Interviewer: The target is a Cof-like hydrolase: MKNTMRQLVSFDLDMTLLDHATYAIPDSALEALKRLRERGFVVALATGRDMDNHYSREFRDMVGADAVIHMNGTKITVGDKLIYEHHMDRKLLERILDFAKTQGYSVGVTIGDEDFYTHSEQVAAHDIRRWGECGRQFKDPMKLLDIGVRTLAYVGAPEGAHRMEEAFPELKFLLFAGLQGADVVEKTASKAQGLLRLCDYYGIDVKDTYAFGDSMNDYEIVQTAGTGIAMGNALDVLKEAADYVTADIREDGVYKACVHFGLI

The starting nanobody, numbered sequentially along its chain, is: EVQLVESGGGLVQPGGSLRLSCAASGFLMSRVDLSWVRQAPGKGLEWIGRIENSGKTTYNPSLKSLVTISRDNSKNTLYLQMNSLRAEDTATYYCARMDPDHHYPDYWGQGTTVTVSS

The two are predicted to dock like this:
């Protein structure tokens, strides 16, 4: 059944809804989310996080989104139902791990309390230089071929990330602010692809969607949504791509944008 | 404003015990992981342990029998209990707020100095 009158609003979490200084969601953003749901909007999160992990569950519950685009589009849930999941191709994963092993790069992932990284000694050395020995226990990264992964992490300097991107044109390395690592995702994974999948699921035309963001992993979704909105604290390149620039997260930017567009 | 302020350092005799405090403001410590880290004079940083947002603690194996990390959420304060102190425990002790996605500190206190000397 299609709902041709229904609209969808997508929000990034980090530095869009969640202020990283206070590690809190502003009350004005929570109020906006509540009013959007009362007005019949589909409220979605679109995030690089897995919102089902223990670091994120509280914020998932506080937002109360109808749908979540996790891990930059590689996992999508509606309520409790998993409607889409993409694991990295096993042959691609094997090539990545073998290349990293041969070239001396640290690539892997943490699952629960277990760390699976190539050249794990380099990960331990980075920990020692940055903040000291941390007691991490590293497992054989080749076990990831049996476990399966949606994304990987790279630990090291930006130069190694660039070299990995050259060797694997199907990947993108999203460098962390501290420049000591990156998220490693397939180029086909995006929040925008997740939005399109939710539009298909709900029978909503993409032109009837709004997307809020602040950083480069929001670039595509801000351009794909019917109305793209950049936070006042967003990167300049995102602000230039958006249809509207709202106030900073600390100045009620989400609430103000929702009022501006008559959504609440 | 986010702040972490350590206290409780000072001069202590070998074999003694000491409890350090880290008062946090500008965020709820129950929402993040927090670590204790120390730096002995002329040495690199040494991670002591972590308390997760859940309350679960993890320790540097070489220090596990000597230290206990706890917190009091009602006071937004983190604690480090140290026992059977030795001269090699002389260091500046820091608390740090951990970025939950990247295993790195995003905010540090200024530290409190512990000197173990007779």
């Amino acid at each position: 059944m299609k709902n041709t009158m229904r609209q969808l609003v997508s929000f990034d979490l980090d530095m869009t809804l969640l202020d990283h200084a206070t590690y809190a969601i502003p009350d004005s953003a929570l109020e906006a989310l509540k009013r959007l749901r009362e007005r019949g909007f589909v409220v979605a999160l679109a995030t690089g996080r897995d919102m089902d992990n223990h670091y994120s569950r509280e914020f998932r519950d506080m937002v109360g989104a109808d749908a979540v685009i996790h891990m930059n589009g590689t996992k999508i849930t509606v309520g409790d139902k998993l409607i889409y999941e993409h694991h990295m191709d096993r042959k691609l994963l094997e090539r990545i791990l073998d290349f990293a092993k041969t070239q001396g790069y640290s690539v892997g992932v943490t699952i629960g309390d277990e760390d699976f990284y190539t050249h794990s000694e380099q990960v331990a050395a980075h920990d020692i230089r940055r903040w000291g020995e941390c007691g991490r226990q590293f497992k054989d990264p080749m076990k990831l071929l049996d476990i399966g992964v949606r994304t990987l992490a790279y630990v090291g300097a930006p130069e190694g990330a660039h070299r990995m991107e050259e060797a694997f044109p199907e990947l993108k390395f999203l460098l962390f602010a501290g420049l000591q690592g990156a998220d490693v995702v397939e180029k086909t994974a995006s929040k925008a692809q997740g939005l399109l999948r939710l539009c298909d699921y709900y029978g909503i035309d993409v032109k009837d969607t709004y997307a809020f963001g602040d950083s480069m992993n929001d670039y595509e979704i801000v351009q794909t949504a019917g109305t793209g909105i950049a936070m006042g604290n967003a990167l300049d390149v995102l602000k230039e791509a958006a249809d509207y620039v709202t106030a900073d997260i600390r100045e009620d930017g989400v609430y103000k944008a929702c009022v501006h567009f008559g959504l609440i | 404003e986010v702040q972490l302020v350590e206290s409780g350092g000072g001069l202590v005799q070998p074999g003694g015990s000491l409890r350090l405090s880290c008062a946090a403001s500008g965020f709820l410590m129950s929402r993040v992981d927090l670590s204790w880290v120390r730096q002995a004079p002329g040495k690199g940083l040494e991670w002591i342990g972590r308390i997760e947002n859940s309350g679960k603690t993890t320790y540097n194996p070489s220090l596990k029998s000597l230290v206990t990390i706890s917190r009091d959420n009602s006071k937004n304060t983190l604690y480090l209990q140290m026992n059977s102190l030795r001269a090699e425990d002389t260091a500046t002790y820091y608390c740090a707020r951990m970025d939950p996605d990247h295993h790195y500190p995003d905010y540090w206190g200024q530290g409190t100095t512990v000197t173990v000397s007779s």

Designer: All structures and binding outcomes here are computed predictions, not measurements.

Interviewer: Does the design with p.Met29Ile and p.Ser54Ile represent an improvement in binding?

Designer: Yes, a predicted improvement, and it becomes the running best. In CDR2, binder Ser54 has no stable contact, whereas the larger, nonpolar isoleucine rests against target His54. Binder position 29, in CDR1, makes no lasting contact either way. The new packing may explain the gain, but the changes come together, and both carry forward.

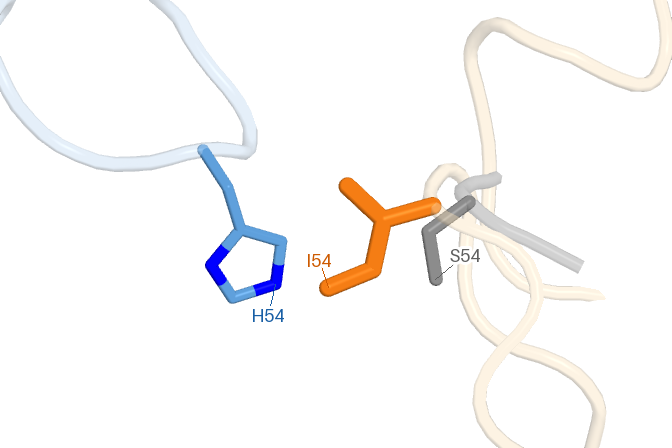
The p.Ser54Ile change beside target His54, with the old side chain gray, the new one orange and target residues blue. In every panel, a dashed line is a polar contact in that particular model; the text counts only contacts that most of the models share.

Interviewer: Say whether p.Pro105Tyr raises binding.

Designer: It doesn't; predicted binding is about flat, so proline stays. Both residues at this CDR3 position lie against target Trp131, and the larger aromatic ring finds no additional partner.

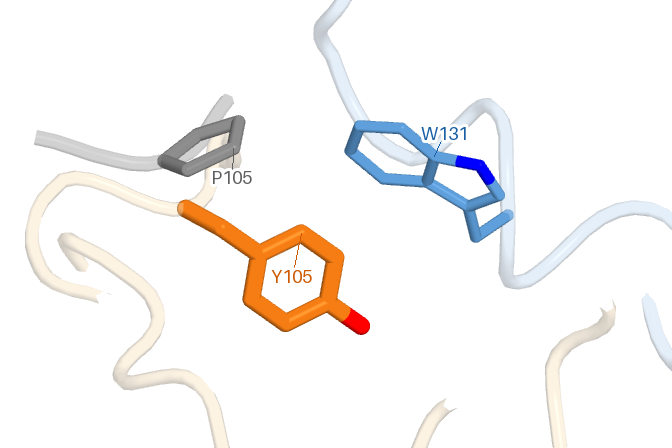
The p.Pro105Tyr change beside target Trp131.

Interviewer: Do p.Arg97His and p.His103Tyr together reduce affinity?

Designer: Yes, predicted affinity falls sharply, and neither is kept. In CDR3, binder Arg97 hydrogen-bonds to the backbone of target His20 and Ala21, while binder His103 only grazes target Trp131. The variant has no reliable pose, so its contacts are unknown. Histidine may be too short to replace arginine's bonds.

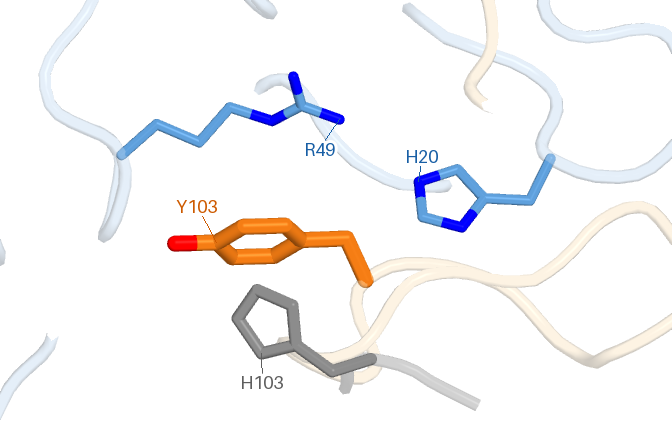
The p.His103Tyr change, overlaid on the earlier pose, with target His20 and Arg49.

Interviewer: Label p.Arg97Tyr alone as gain, loss or neutral.

Designer: A large predicted loss, so the running best stands. The binder can't be placed with confidence, and this time a single change is responsible. Tyrosine probably can't reproduce the way arginine's flexible side chain offers several hydrogen-bond donors to the target backbone.

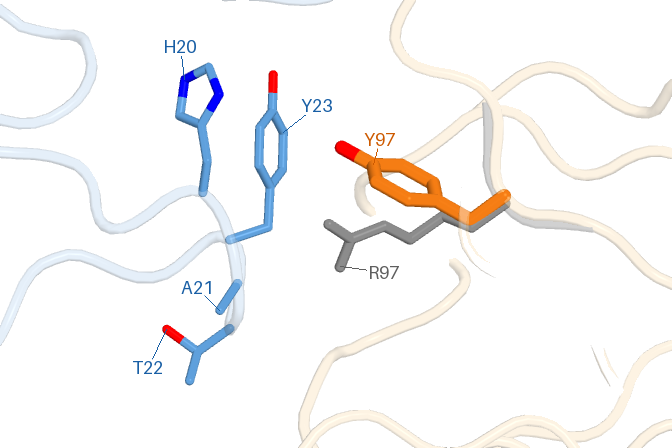
The p.Arg97Tyr change, overlaid on the earlier pose, with target His20 through Tyr23.

Interviewer: If we introduce p.Arg31Trp, should we expect the binder to improve?

Designer: No, expect a steep decline; arginine stays. Binder Arg31, in CDR1, hydrogen-bonds to the backbone of target Tyr23, forms a salt bridge with target Glu58, and packs against both and target Phe59. Tryptophan is bulky and uncharged, which plausibly suits this site poorly, though no dependable pose emerges to confirm that.

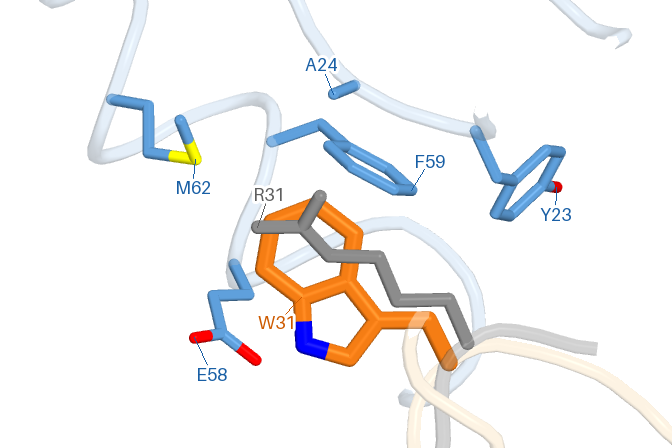
The p.Arg31Trp change among target Tyr23, Glu58 and Phe59.

Interviewer: Is p.Glu52Phe with p.His102Tyr harmful or helpful?

Designer: Neither, by prediction, so both are left behind. Binder Glu52, in CDR2, hydrogen-bonds to target His54 but sits near the similarly charged target Asp113. Phenylalanine removes both the bond and the repulsion, and merely brushes target His54 and Tyr55. In CDR3, either ring at binder position 102 meets target Phe176. Binder Arg31 also loses its packing against target Tyr23. These effects may cancel.

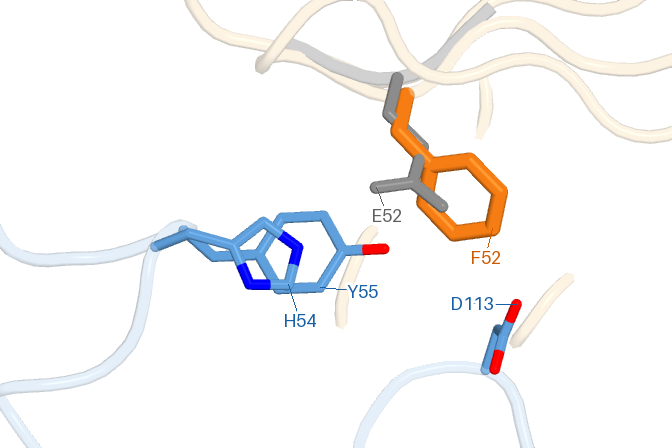
The p.Glu52Phe change near target His54, Tyr55 and Asp113.

Interviewer: Does combining p.Arg31Gly and p.Tyr107Lys improve binding?

Designer: No, it's a large predicted regression with an uncertain pose, and the pair is dropped. Binder Tyr107, in CDR3, only skims target Ala21, whereas glycine removes the whole well-connected side chain of binder Arg31. That is the likelier cause, although this design doesn't separate them.

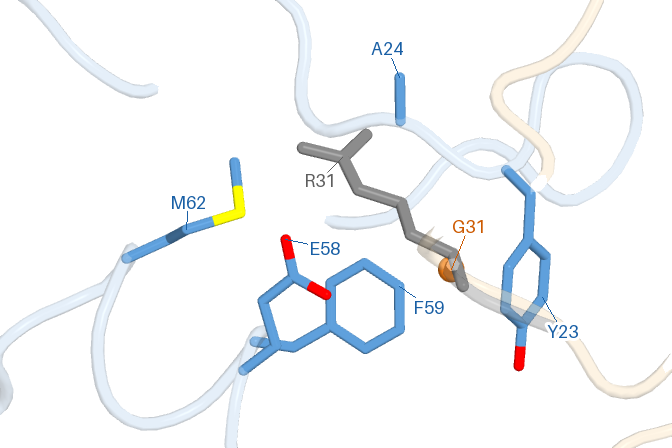
The p.Arg31Gly change among target Tyr23, Glu58 and Phe59.

Interviewer: Say whether p.Arg31Lys raises binding.

Designer: It doesn't; it lowers predicted binding and isn't kept. Lysine preserves the salt bridge and packing with target Glu58 but loses the contacts with target Tyr23 and Phe59. Binder Asp101 gains a salt bridge to target Arg49, apparently without compensating. Positive charge alone seems insufficient at binder position 31.

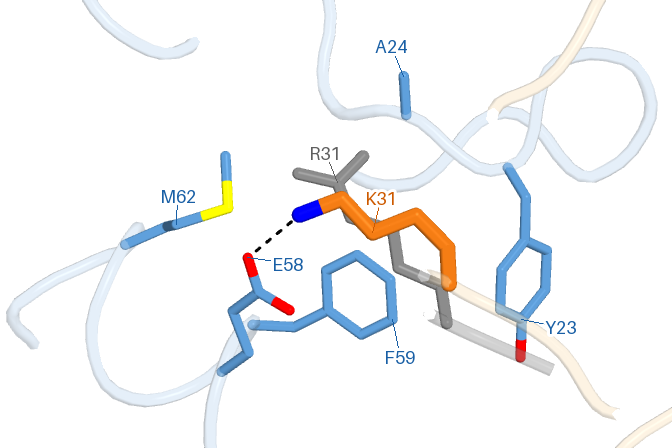
The p.Arg31Lys change among target Tyr23, Glu58 and Phe59.

Interviewer: Do p.Glu52Tyr and p.Arg97Trp reduce affinity?

Designer: Yes, computed affinity drops greatly, so neither carries forward. They replace binder residues that hydrogen-bond to target His54 and to the backbone of target His20 and Ala21, and no trustworthy pose results. Since an aromatic replacement for binder Arg97 is damaging alone, I suspect that position most.

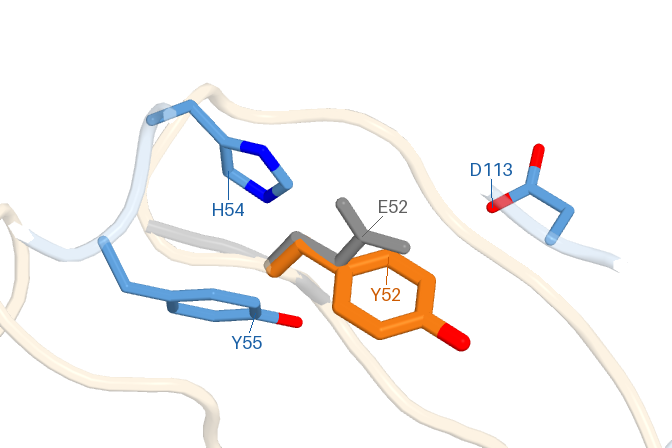
The p.Glu52Tyr change, overlaid on the earlier pose, with target His54, Tyr55 and Asp113.

Interviewer: Label p.Phe27Ile with p.Tyr107Phe as gain, loss or neutral.

Designer: A predicted loss, leaving the running best unchanged. In CDR1, binder Ile27 keeps phenylalanine's contact with target Thr22 and adds target Tyr23, while binder Phe107 loses the faint touch on target Ala21. Binder Glu52 gains packing against target His54, but binder Arg31 loses its hydrogen bond and packing with target Tyr23. Disturbing that arginine may outweigh the additions.

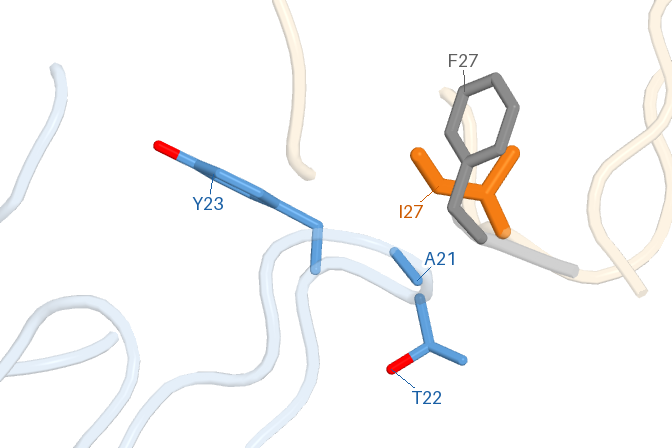
The p.Phe27Ile change beside target Ala21, Thr22 and Tyr23.

Interviewer: If we introduce p.Arg31Leu, should we expect improvement?

Designer: No, expect a large decline, and arginine stays again. The design has no convincing pose. Leucine offers nonpolar surface, but its side chain can form neither the salt bridge to target Glu58 nor the hydrogen bond to target Tyr23, which probably matters.

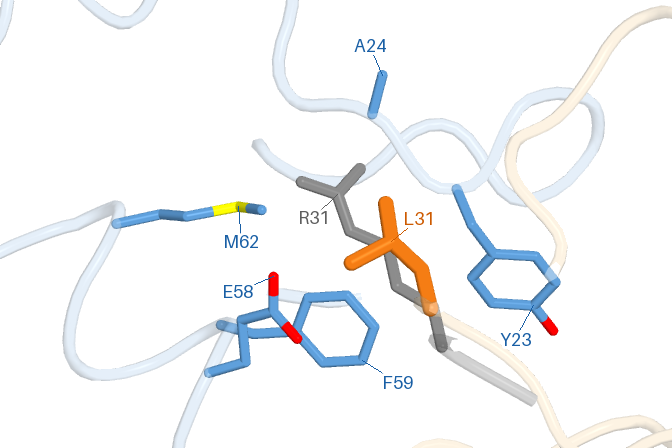
The p.Arg31Leu change among target Tyr23, Glu58 and Phe59.

Interviewer: Is p.Thr58Asn with p.Asp101Tyr harmful or helpful?

Designer: Helpful, the predictions suggest, and this becomes the running best. Binder Asp101, in CDR3, sits near another negative charge, target Asp14. Tyrosine removes that pairing, packs against target Gly48 and Arg49, and hydrogen-bonds to target Asp183 and the Gly48 backbone. In CDR2, binder Thr58 grazes target Gly135, while asparagine has no stable contact. Tyrosine is the likelier contributor, but its effect isn't isolated.

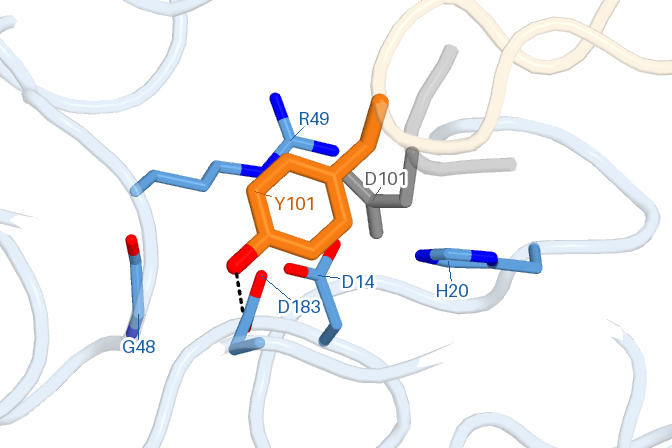
The p.Asp101Tyr change among target Asp14, Gly48, Arg49 and Asp183.

Interviewer: Does the design with p.Ser35Asp and p.Tyr104Arg represent an improvement?

Designer: No, a predicted regression, and it's set aside. Binder position 35, in CDR1, hardly reaches target Trp131 either way. In CDR3, binder Arg104 lies against target Arg130 as tyrosine does, but brings positive charges together. Binder Pro100 also loses contact with target Tyr55, and binder Tyr101 loses its packing against target Gly48 and bond to target Asp183. Repulsion may be unsettling the loop.

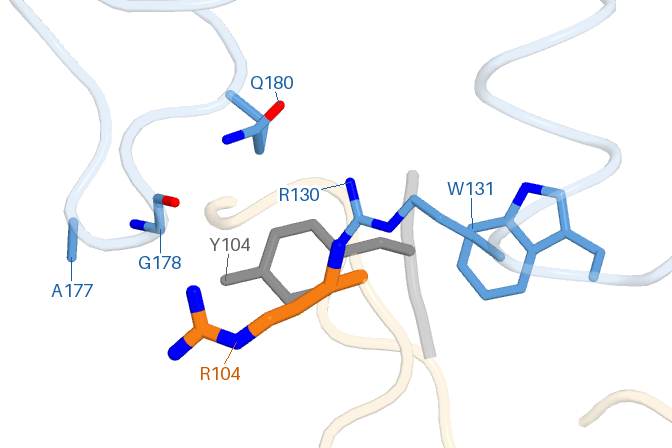
The p.Tyr104Arg change near target Arg130 and Trp131.

Interviewer: Say whether p.Ser30Arg raises binding.

Designer: It doesn't; modelled binding is roughly level, so serine stays. This CDR1 position goes from no lasting contact to a salt bridge with target Glu58. The contacts don't explain the lack of benefit, though binder Arg31 already pairs with that glutamate.

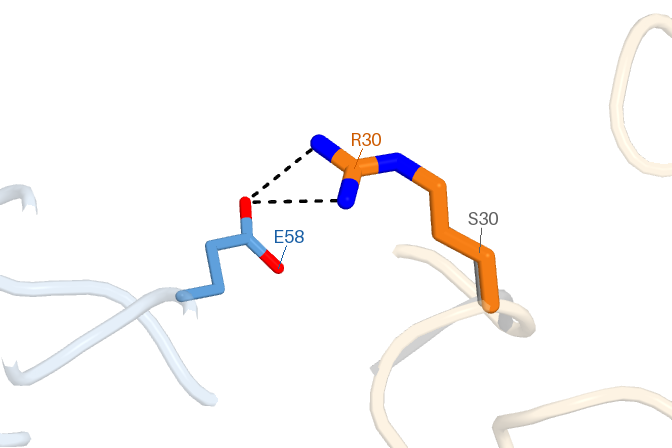
The p.Ser30Arg change beside target Glu58.

Interviewer: Does p.Arg31Tyr reduce affinity?

Designer: Yes, predicted affinity decreases, and the change is dropped. Tyrosine packs against target Tyr23, Glu58 and Phe59 and hydrogen-bonds to the glutamate, but lacks arginine's salt bridge and backbone bond. Like lysine, it seems to do only part of the job.

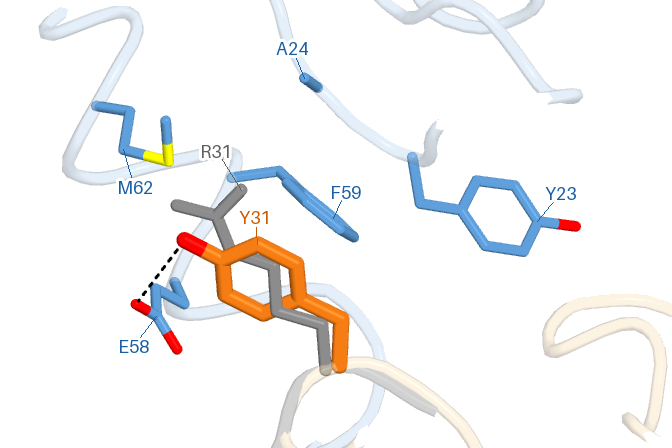
The p.Arg31Tyr change among target Tyr23, Glu58 and Phe59.

Interviewer: Label p.Ile29Leu with p.His102Tyr as gain, loss or neutral.

Designer: Neutral in the predictions, so the running best holds. Binder position 29 still has no steady partner, and binder Tyr102 meets target Phe176 as histidine does. Framework Trp47 of the binder loses contact with target Glu133, with no evident net cost.

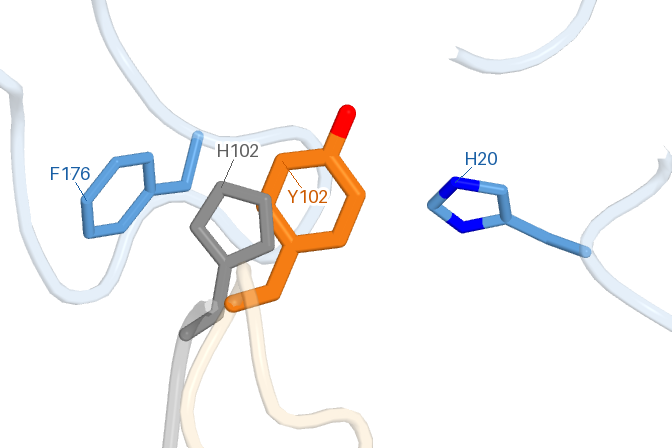
The p.His102Tyr change near target His20 and Phe176.

Interviewer: If we introduce p.Val32Leu, should we expect improvement?

Designer: Yes, improvement is expected, and it becomes the running best. Both residues at this CDR1 position rest against target Tyr23, while binder His102 and Tyr104 gain packing against target Leu179. The longer side chain may subtly adjust how the binder sits.

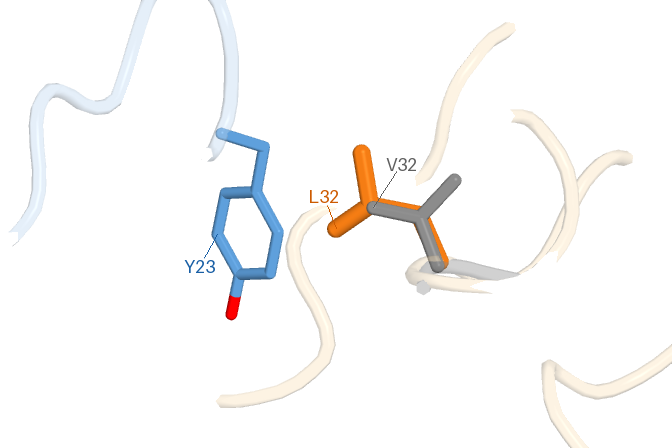
The p.Val32Leu change beside target Tyr23.

Interviewer: Which design is best overall?

Designer: The one carrying p.Met29Ile, p.Val32Leu, p.Ser54Ile, p.Thr58Asn and p.Asp101Tyr. It is predicted to be far better than the start, with moderate confidence in its interface.

Its sequence is: EVQLVESGGGLVQPGGSLRLSCAASGFLISRLDLSWVRQAPGKGLEWIGRIENIGKTNYNPSLKSLVTISRDNSKNTLYLQMNSLRAEDTATYYCARMDPYHHYPDYWGQGTTVTVSS

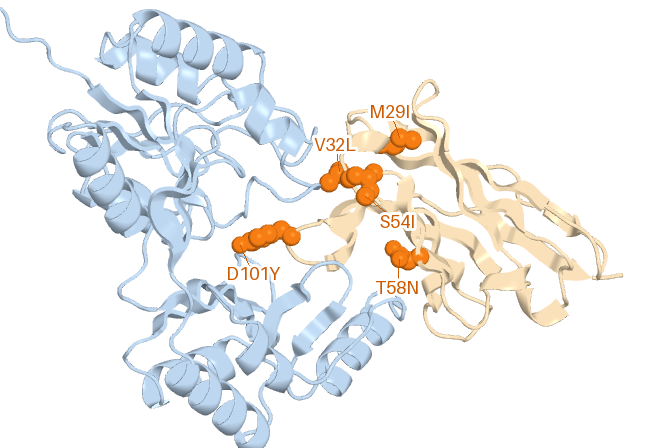
The whole final complex, with the target pale blue, the binder pale orange and side chains that differ from the start as orange spheres.

Interviewer: What does this target want from a binder?

Designer: The predictions most clearly favor two binder arginines: Arg31, for target Glu58, Phe59 and the Tyr23 backbone, and Arg97, for the backbone of target His20 and Ala21. They also favor binder Leu32 against target Tyr23. With evidence only from paired changes, they favor nonpolar binder Ile54 against target His54, and binder Tyr101, whose ring and hydroxyl suit target Gly48, Arg49 and Asp183.

Around these, binder Asp33, Asn53 and Pro100 engage target Tyr55, binder Lys56 pairs with target Asp113, and binder framework Leu45 and Trp108 cover target Trp131, though none is varied here. Binder positions 102 and 105 appear to tolerate tyrosine without benefit.

The predictions argue against replacing either arginine and, more tentatively, against disturbing binder Arg31 through nearby changes or placing a positive charge beside target Arg130. They favor added packing that leaves both arginines' bonds intact.